The starting design is a 76-residue minibinder that lays the face of a four-stranded sheet against its target, a polyketide cyclase from Alteromonadales.

Target sequence: MNVHNKLTINSPVEQVWKIIAEDFANAYKWMSGVVHSYEINHGLKGETPVAGRVCNLESHENPFHAVENILRYDEAEHTLVFEVIPVKERGPKLPIVKNKVTIKLTQAKDGSTQIHWHSHVTLKLVGKLLYPVLKLGLYKAFSNILQDLKVFVETGYPSKRKISSDKKLLNAAV

Starting binder sequence: MSIKIDIRSYITEDGTELYHVHLEGRNKPEQEEAKELAKKIAEIAKKLGYKVRVRKYPSLDGKRLFVNIIMARQAS

Co-folded model of the target and the binder:
Amino acid sequence: MNVHNKLTINSPVEQVWKIIAEDFANAYKWMSGVVHSYEINHGLKGETPVAGRVCNLESHENPFHAVENILRYDEAEHTLVFEVIPVKERGPKLPIVKNKVTIKLTQAKDGSTQIHWHSHVTLKLVGKLLYPVLKLGLYKAFSNILQDLKVFVETGYPSKRKISSDKKLLNAAV
Amino acid sequence: MSIKIDIRSYITEDGTELYHVHLEGRNKPEQEEAKELAKKIAEIAKKLGYKVRVRKYPSLDGKRLFVNIIMARQAS
Repeated sequence: MNVHNKLTINSPVEQVWKIIAEDFANAYKWMSGVVHSYEINHGLKGETPVAGRVCNLESHENPFHAVENILRYDEAEHTLVFEVIPVKERGPKLPIVKNKVTIKLTQAKDGSTQIHWHSHVTLKLVGKLLYPVLKLGLYKAFSNILQDLKVFVETGYPSKRKISSDKKLLNAAV
Repeated sequence: MSIKIDIRSYITEDGTELYHVHLEGRNKPEQEEAKELAKKIAEIAKKLGYKVRVRKYPSLDGKRLFVNIIMARQAS
């Protein structure tokens, strides 16, 4: 399954690159649904700021995390490739094996940044049966991530969606 | 060496004060310190009228513990 998203961010490419790539492990500061994140440095080759990240995702009953390893880090081309492997120890199994994300930034003549997001998603059998619904849901989810990034880069402040998501955690049991 | 602390705050459009405290214990003594500090922060915040949530996130290898404290006062 291939999902493409794009968005214009009214900020120089280096500022967008700082948040999405250099500060890769700090997703919890801006990304809705990510309640915490931290760096992975095992196998670090010195070409990347971190080898990967772990993202803890919001769940009331069934928390899960994503292990996200950097596959390519190209500062000159502003291209980041990483592989997301969702891990859920309890509850219903996820319909996805992995998501390979390619992010490319280009600077427009007006000084803004065009961000291109490509997800190559490897599906489980149940995900193949649910293909059209799942593709729409993933398109929406990745679009929301780009909007969260846009707000954070442009204002230095998390999006309303991120703040609302964090506030809802106060109503969770425990 | 001491635990790592990150504090972020926001005021929503409806006037809700929202605070995030992230504590990190990088070894066993620091993990216990982070848990104890989180308990004290939560107790004080509740006395000051905050609704409080504490969550713990162990690292995959178990060597680090993250303690996340969310505190909010209702604006109205």

On one side, the binder's Tyr57, Leu60 and Phe66 meet the target strand bearing His36 and Tyr38, while binder Arg64 pairs with target Glu39. The binder's first strand reaches the target's Tyr28 and Lys29, and other binder side chains lie along the target helix containing Lys167, Leu169 and Leu170.

All structures and effects on binding here are computed, and none has been checked by experiment. Each mutant is built from and compared with the template, the best design so far, which is initially the starting design.

What happens when Asp14Glu and Arg64Lys replace two binder loop residues with others of the same charge?

Prediction: The pair is expected to reduce affinity. Lys64 still forms a salt bridge with target Glu39, but Glu14 loses the one Asp14 made with target Lys167, and binder Glu24 now sits near the like-charged Glu39. Side-chain length and shape may matter as well as charge.

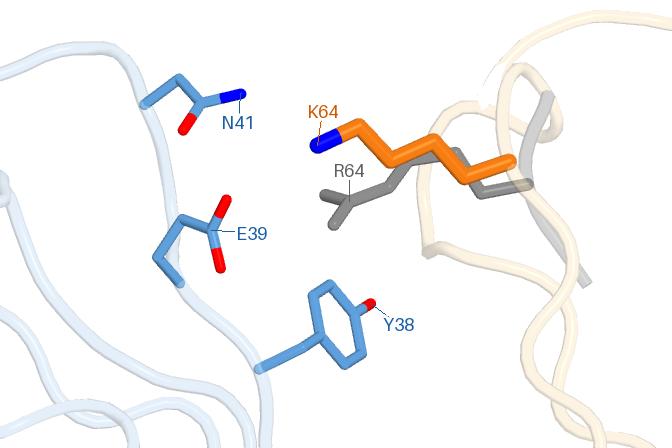
Arg64Lys is shown near target Tyr38, Glu39 and Asn41, with the old side chain gray, the new one orange and target residues blue. Dashes in these pictures mark polar contacts in a single prediction; only those that persist from model to model count as bonds in the text.

How does the binder respond to His22Met, Arg55Ile and Arg64Asn?

Prediction: Affinity is expected to fall. Met22 touches target His36 but gives up histidine's hydrogen bond to it, along with the contact with target Tyr28. Asn64 loses the salt bridge to target Glu39. Position 55 only skims the target before and after, so the lost polar bonds seem the likelier cause.

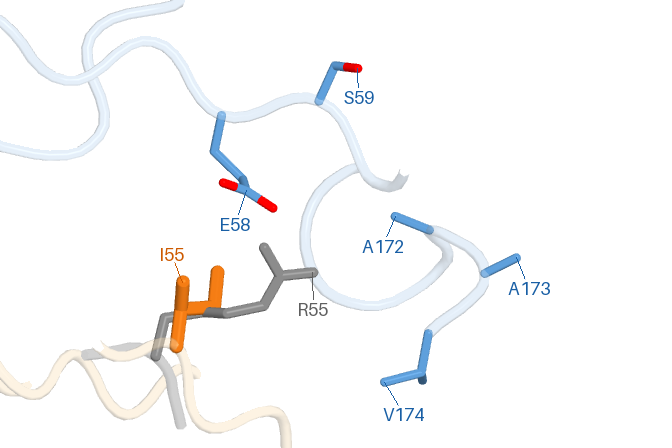
Arg55Ile is drawn with target Glu58, Ser59, Ala172, Ala173 and Val174.

What about Arg64Asp together with Phe66Tyr?

Prediction: These changes are expected to reduce affinity. Tyr66 keeps phenylalanine's contacts with target His36 and Tyr38. Asp64, however, has the same charge as target Glu39 and finds no lasting partner. Binder Asn68 also loses its hydrogen bond to the backbone of target Val35.

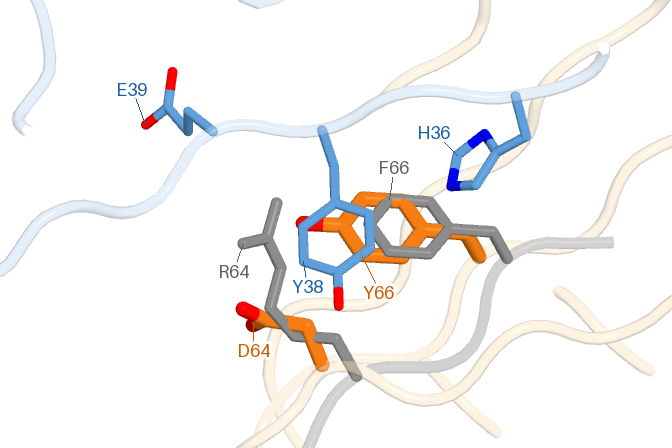
Phe66Tyr and Arg64Asp appear beside target His36, Tyr38 and Glu39.

Suppose a mutant combines Asp6Arg, Tyr57Ser and Arg64Asn: what follows?

Prediction: A large reduction in affinity is expected. The mutant cannot be placed reliably on the target, so only the old contacts offer clues. In the template, Asp6 hydrogen-bonds to target Tyr28, Tyr57 rests against target Val35, His36 and Asn56, and Arg64 pairs with target Glu39. Disturbing all these sites together may leave too little to orient the binder.

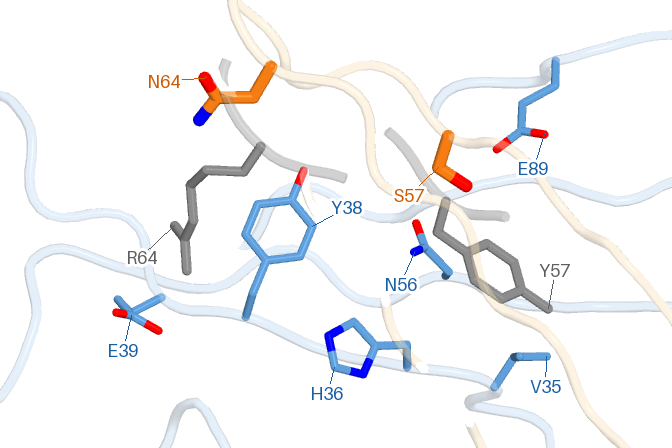
Tyr57Ser and Arg64Asn are shown with target Val35, His36, Tyr38, Glu39 and Asn56.

Where do Arg53Val, Tyr57Gln and Arg64Trp lead?

Prediction: They are expected to reduce affinity. Val53 touches target Leu170 and Ala173 but cannot replace arginine's hydrogen bond to the target backbone. Gln57 hydrogen-bonds to target Asn56 while letting go of Val35 and His36, and Trp64 leans on target Tyr38 in place of the salt bridge. The new contacts apparently do not repay the losses.

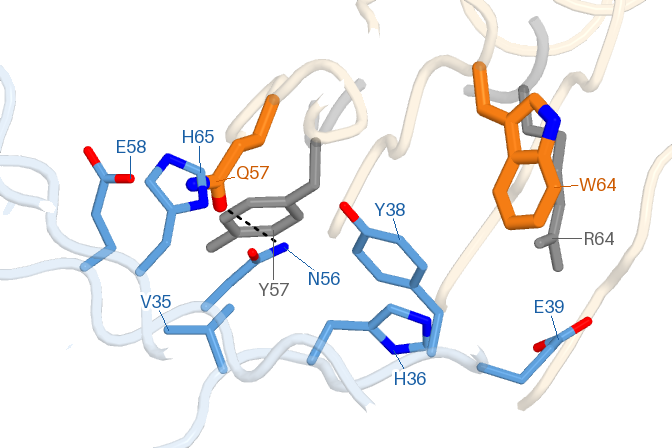
Tyr57Gln and Arg64Trp are drawn among target Val35, His36, Tyr38, Glu39 and Asn56.

How does a mutant with Asp6Ile, Arg64Asn and Phe66Leu fare?

Prediction: Its affinity is expected to drop sharply. No dependable binding arrangement emerges. Isoleucine cannot make Asp6's hydrogen bond to target Tyr28, asparagine has no charge to offer target Glu39, and leucine may cover the target's His36 and Tyr38 less well than a flat ring does.

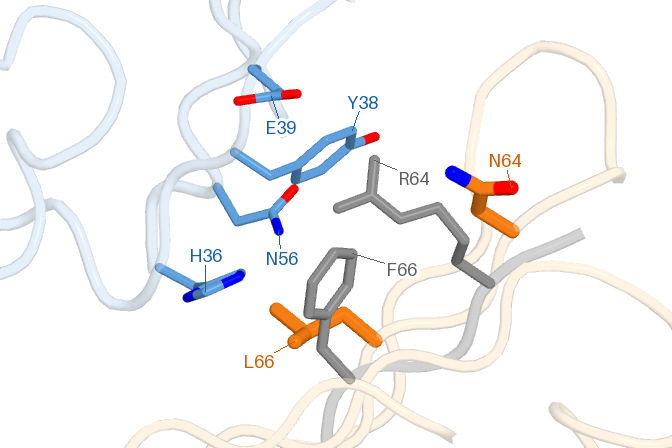
Phe66Leu and Arg64Asn appear with target His36, Tyr38, Glu39 and Asn56.

What if His22Tyr and Phe66Tyr put two tyrosines on the sheet?

Prediction: This is expected to reduce affinity. Tyr66 again preserves its neighbors, whereas Tyr22 stays against target Tyr28 but loses the hydrogen bond to target His36. Binder Arg8 also leaves Tyr28, and its charge lies near the positive target Lys29. These shifts may explain the result, though a cost from Tyr66's hydroxyl cannot be excluded.

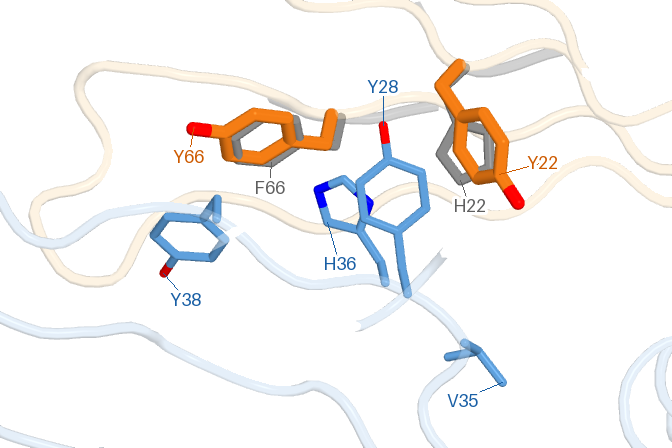
His22Tyr and Phe66Tyr are shown beside target Tyr28, Val35, His36 and Tyr38.

What comes of Leu18Glu, Tyr57Asn and Arg64Asp?

Prediction: The combination is expected to reduce affinity greatly. How this mutant would sit is uncertain. It removes the leucine lying against target Lys167 and the ring beside target Val35 and His36, and puts an acid where the template pairs with target Glu39. Lost packing and charge repulsion are both plausible causes.

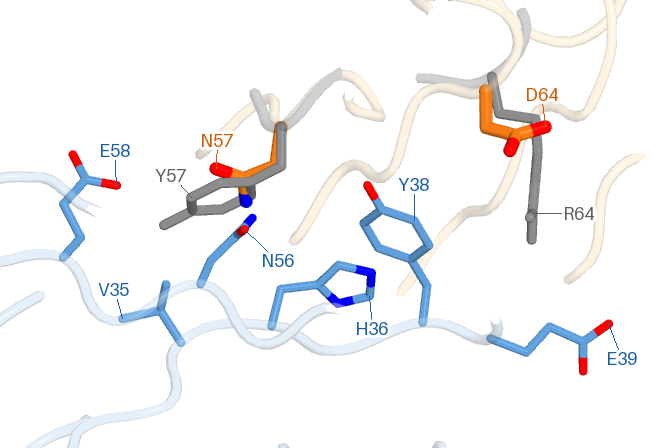
Tyr57Asn and Arg64Asp are drawn with target Val35, His36, Tyr38, Glu39 and Asn56.

Which way do Leu60Ile, Phe66Leu and Asn68Val move the design?

Prediction: Much lower affinity is expected. The modeled complex is too uncertain to supply new contacts. In the template, Leu60 nestles against target Val54 and His65 while its backbone bonds to target Tyr38, and isoleucine's branch close to the backbone could disturb that fit. Phe66's ring and Asn68's hydrogen-bonding amide also disappear, so no single change can be blamed.

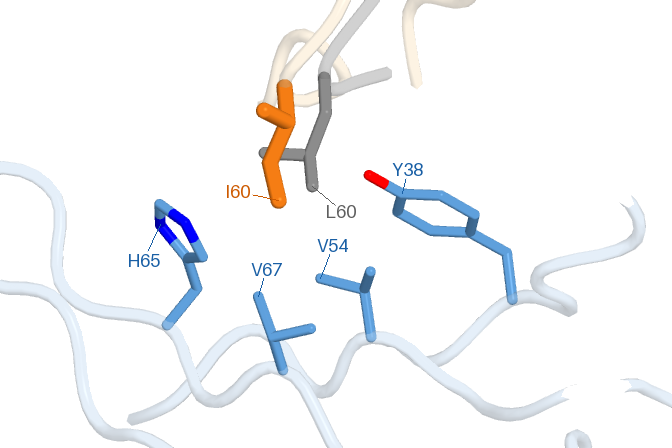
Leu60Ile appears among target Tyr38, Val54, His65 and Val67.

What is the effect of Tyr10Val, Tyr57Ser and Ser59Phe?

Prediction: Together they are expected to reduce affinity. Val10 keeps target Tyr157 and trades Pro158 for Ile163. Ser57 merely brushes target Asn56, while Phe59 reaches target His36 and Tyr38. The new ring may partly stand in for Tyr57, but binder Phe66 loses its contact with Tyr38 and binder Arg64 loses its salt bridge.

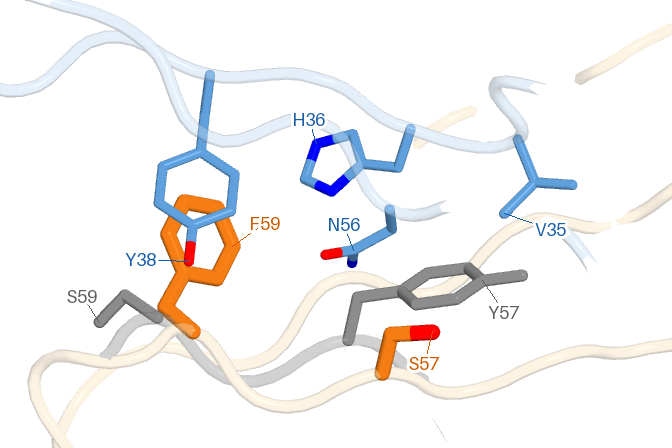
Tyr57Ser and Ser59Phe are shown with target Val35, His36, Tyr38 and Asn56.

What happens when Asp6Met, His22Leu and Arg53Ile make three polar positions hydrophobic?

Prediction: Affinity is expected to stay about the same, and the template is kept. Each position gives up a hydrogen bond but gains packing: Met6 lies against target Tyr28 and Lys29, Leu22 against target Tyr28 and His36, and Ile53 against target Leu169, Leu170 and Ala173. Here nonpolar contact seems able to offset the lost bonds.

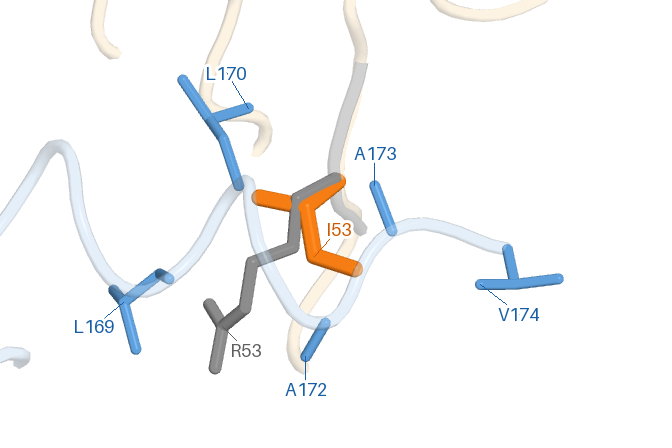
Arg53Ile is drawn beside target Leu169, Leu170, Ala172, Ala173 and Val174.

How do Leu18Phe, Asp61Glu and Arg64Lys play out?

Prediction: They are expected to reduce affinity substantially. Phe18 keeps target Lys167 and adds Leu170, and position 61 has no stable partner in either form. Lys64 now only grazes target Glu39, and binder Arg53 loses its packing with target Leu169. These modest differences do not explain so large a drop.

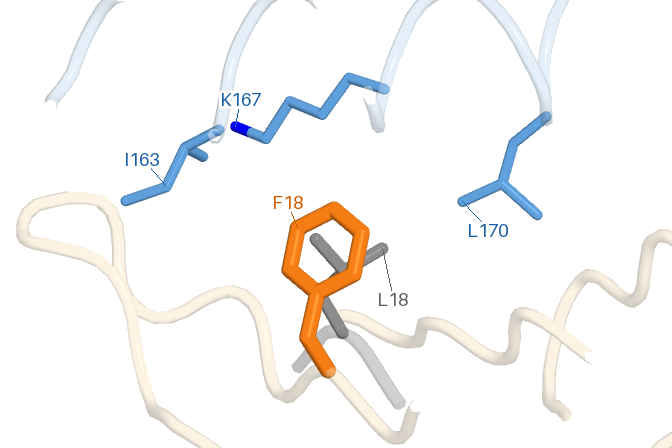
Leu18Phe appears with target Ile163, Lys167 and Leu170.

And a mutant carrying Leu60Arg, Asp61Pro and Phe66Ser?

Prediction: A steep loss of affinity is expected. The mutant has no trustworthy placement on the target. Arginine brings a charge to leucine's site by target Val54, proline restricts the adjoining backbone, and serine removes the ring facing target His36 and Tyr38. Any of these could contribute.

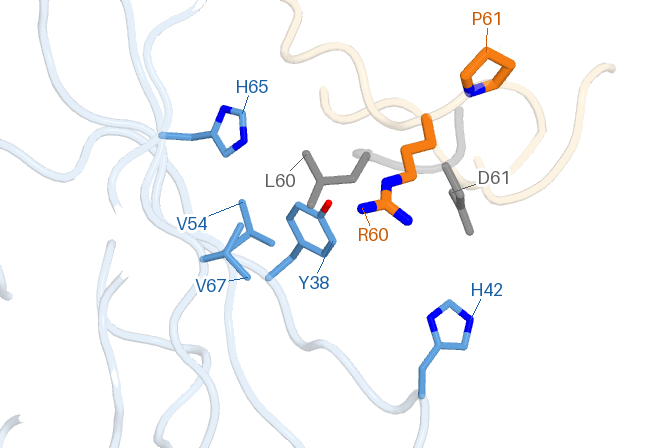
Leu60Arg and Asp61Pro are shown near target Tyr38, Val54, His65 and Val67, with the mutant overlaid on the template's pose.

What do Arg53Lys and Pro58Ile do in the binder's third strand?

Prediction: They are expected to enhance affinity. Lys53 stays against target Leu170, but the hydrogen bond moves from the backbone of target Leu169 to that of Ala172. Binder Asn68 also switches its bond from target Val35 to His36. Ile58 makes only a glancing contact with target Tyr38, where proline made no steady one, but it restores a backbone NH and may suit a strand better. Either change could be responsible, and both enter the new template.

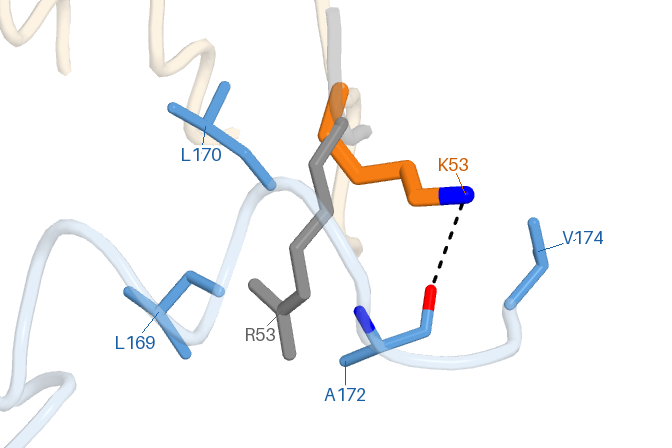
Arg53Lys is drawn with target Leu169, Leu170, Ala172 and Val174.

On this template, what follows from Asp6Glu, Arg8Phe and Ile70Leu?

Prediction: Enhanced affinity is expected. The longer Glu6 keeps the hydrogen bond to target Tyr28, rests against that residue and forms a salt bridge with target Lys29. Phe8 retains arginine's contacts with both and extends to target Phe152 and Pro158, while removing a positive charge near Lys29. Leu70 stays on target Leu169 and Leu170 but leaves Asp166. The better match of charge and nonpolar surface probably outweighs losing the salt bridge between binder Glu13 and target Lys160. All three changes are carried forward.

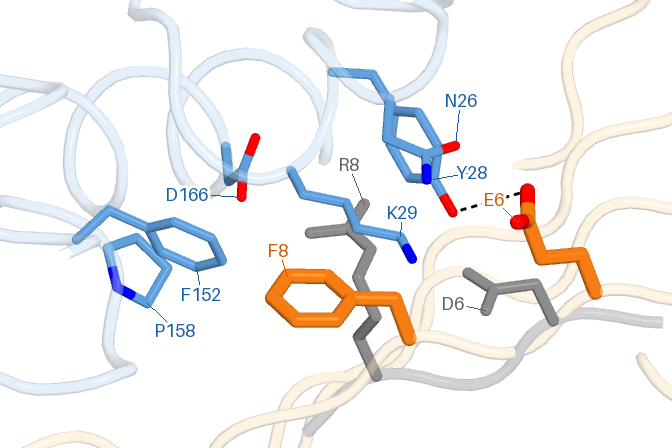
Arg8Phe and Asp6Glu appear among target Tyr28, Lys29, Phe152 and Pro158.

What results from adding Leu18Trp and His20Lys?

Prediction: This pair is expected to reduce affinity greatly, so the template stands. Trp18 spreads over target Asp166, Lys167 and Leu170, where leucine had only faint contact with Asp166. Lys20, however, loses histidine's hydrogen bond to Asp166 and its contact with target Tyr28, and sits near the like-charged target Lys162. Binder Phe8 also comes away from target Phe152 and Pro158. Repulsion, tryptophan's bulk or both may be shifting the sheet.

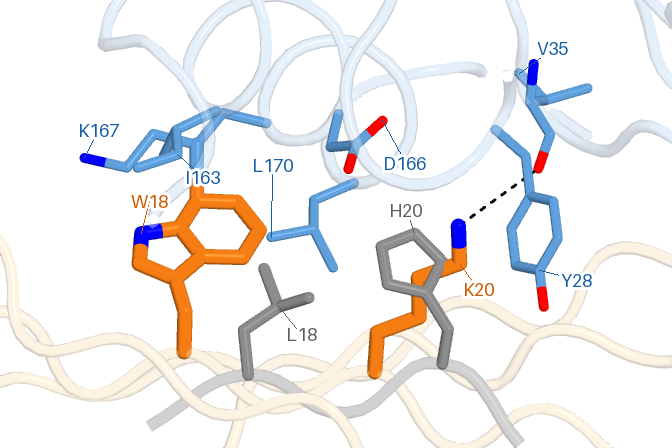
His20Lys and Leu18Trp are shown with target Tyr28, Ile163, Asp166, Lys167 and Leu170.

The best design overall carries Asp6Glu, Arg8Phe, Arg53Lys, Pro58Ile and Ile70Leu. Its interface is modeled with confidence, and its predicted affinity is far higher than that of the starting design.

Final binder sequence: MSIKIEIFSYITEDGTELYHVHLEGRNKPEQEEAKELAKKIAEIAKKLGYKVKVRKYISLDGKRLFVNILMARQAS

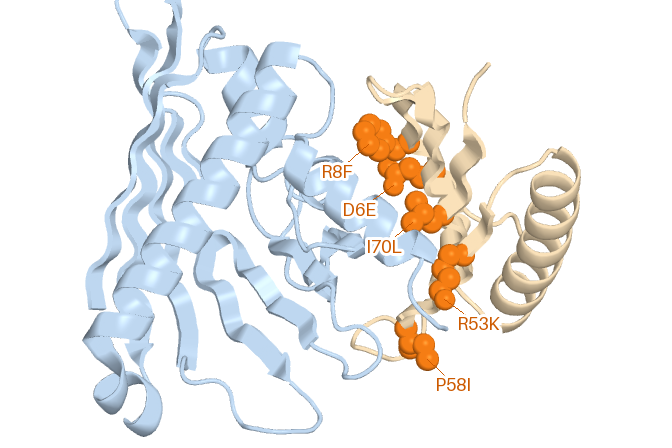
The final complex shows the target in pale blue and the binder in pale orange, with side chains that differ from the start as orange spheres.

What, then, does this target want from a binder? Around its Tyr28, Lys29, Phe152 and Pro158, the predictions favor a long acidic side chain at binder position 6 beside an aromatic one at 8. Along the target's Asp166 to Ala173, they favor hydrogen bonds from binder Tyr10, His20 and Lys53, an aliphatic residue at 70, and Asp14 to pair with target Lys167. At the target's His36, Tyr38 and Glu39, they favor binder rings at 57 and 66, leucine at 60, arginine at 64 and a hydrogen-bonding amide at 68, with isoleucine alongside at 58. Hydrophobic residues at 6, 22 and 53 are tolerated together, without predicted gain.

The predictions argue against shrinking the binder's rings at 57 and 66, replacing its Leu18, Leu60 or Arg64, and bringing like charges near target Glu39, Lys29 or Lys162. Because every mutant combines changes, these preferences are inferred from patterns, and they are best supported where different combinations agree.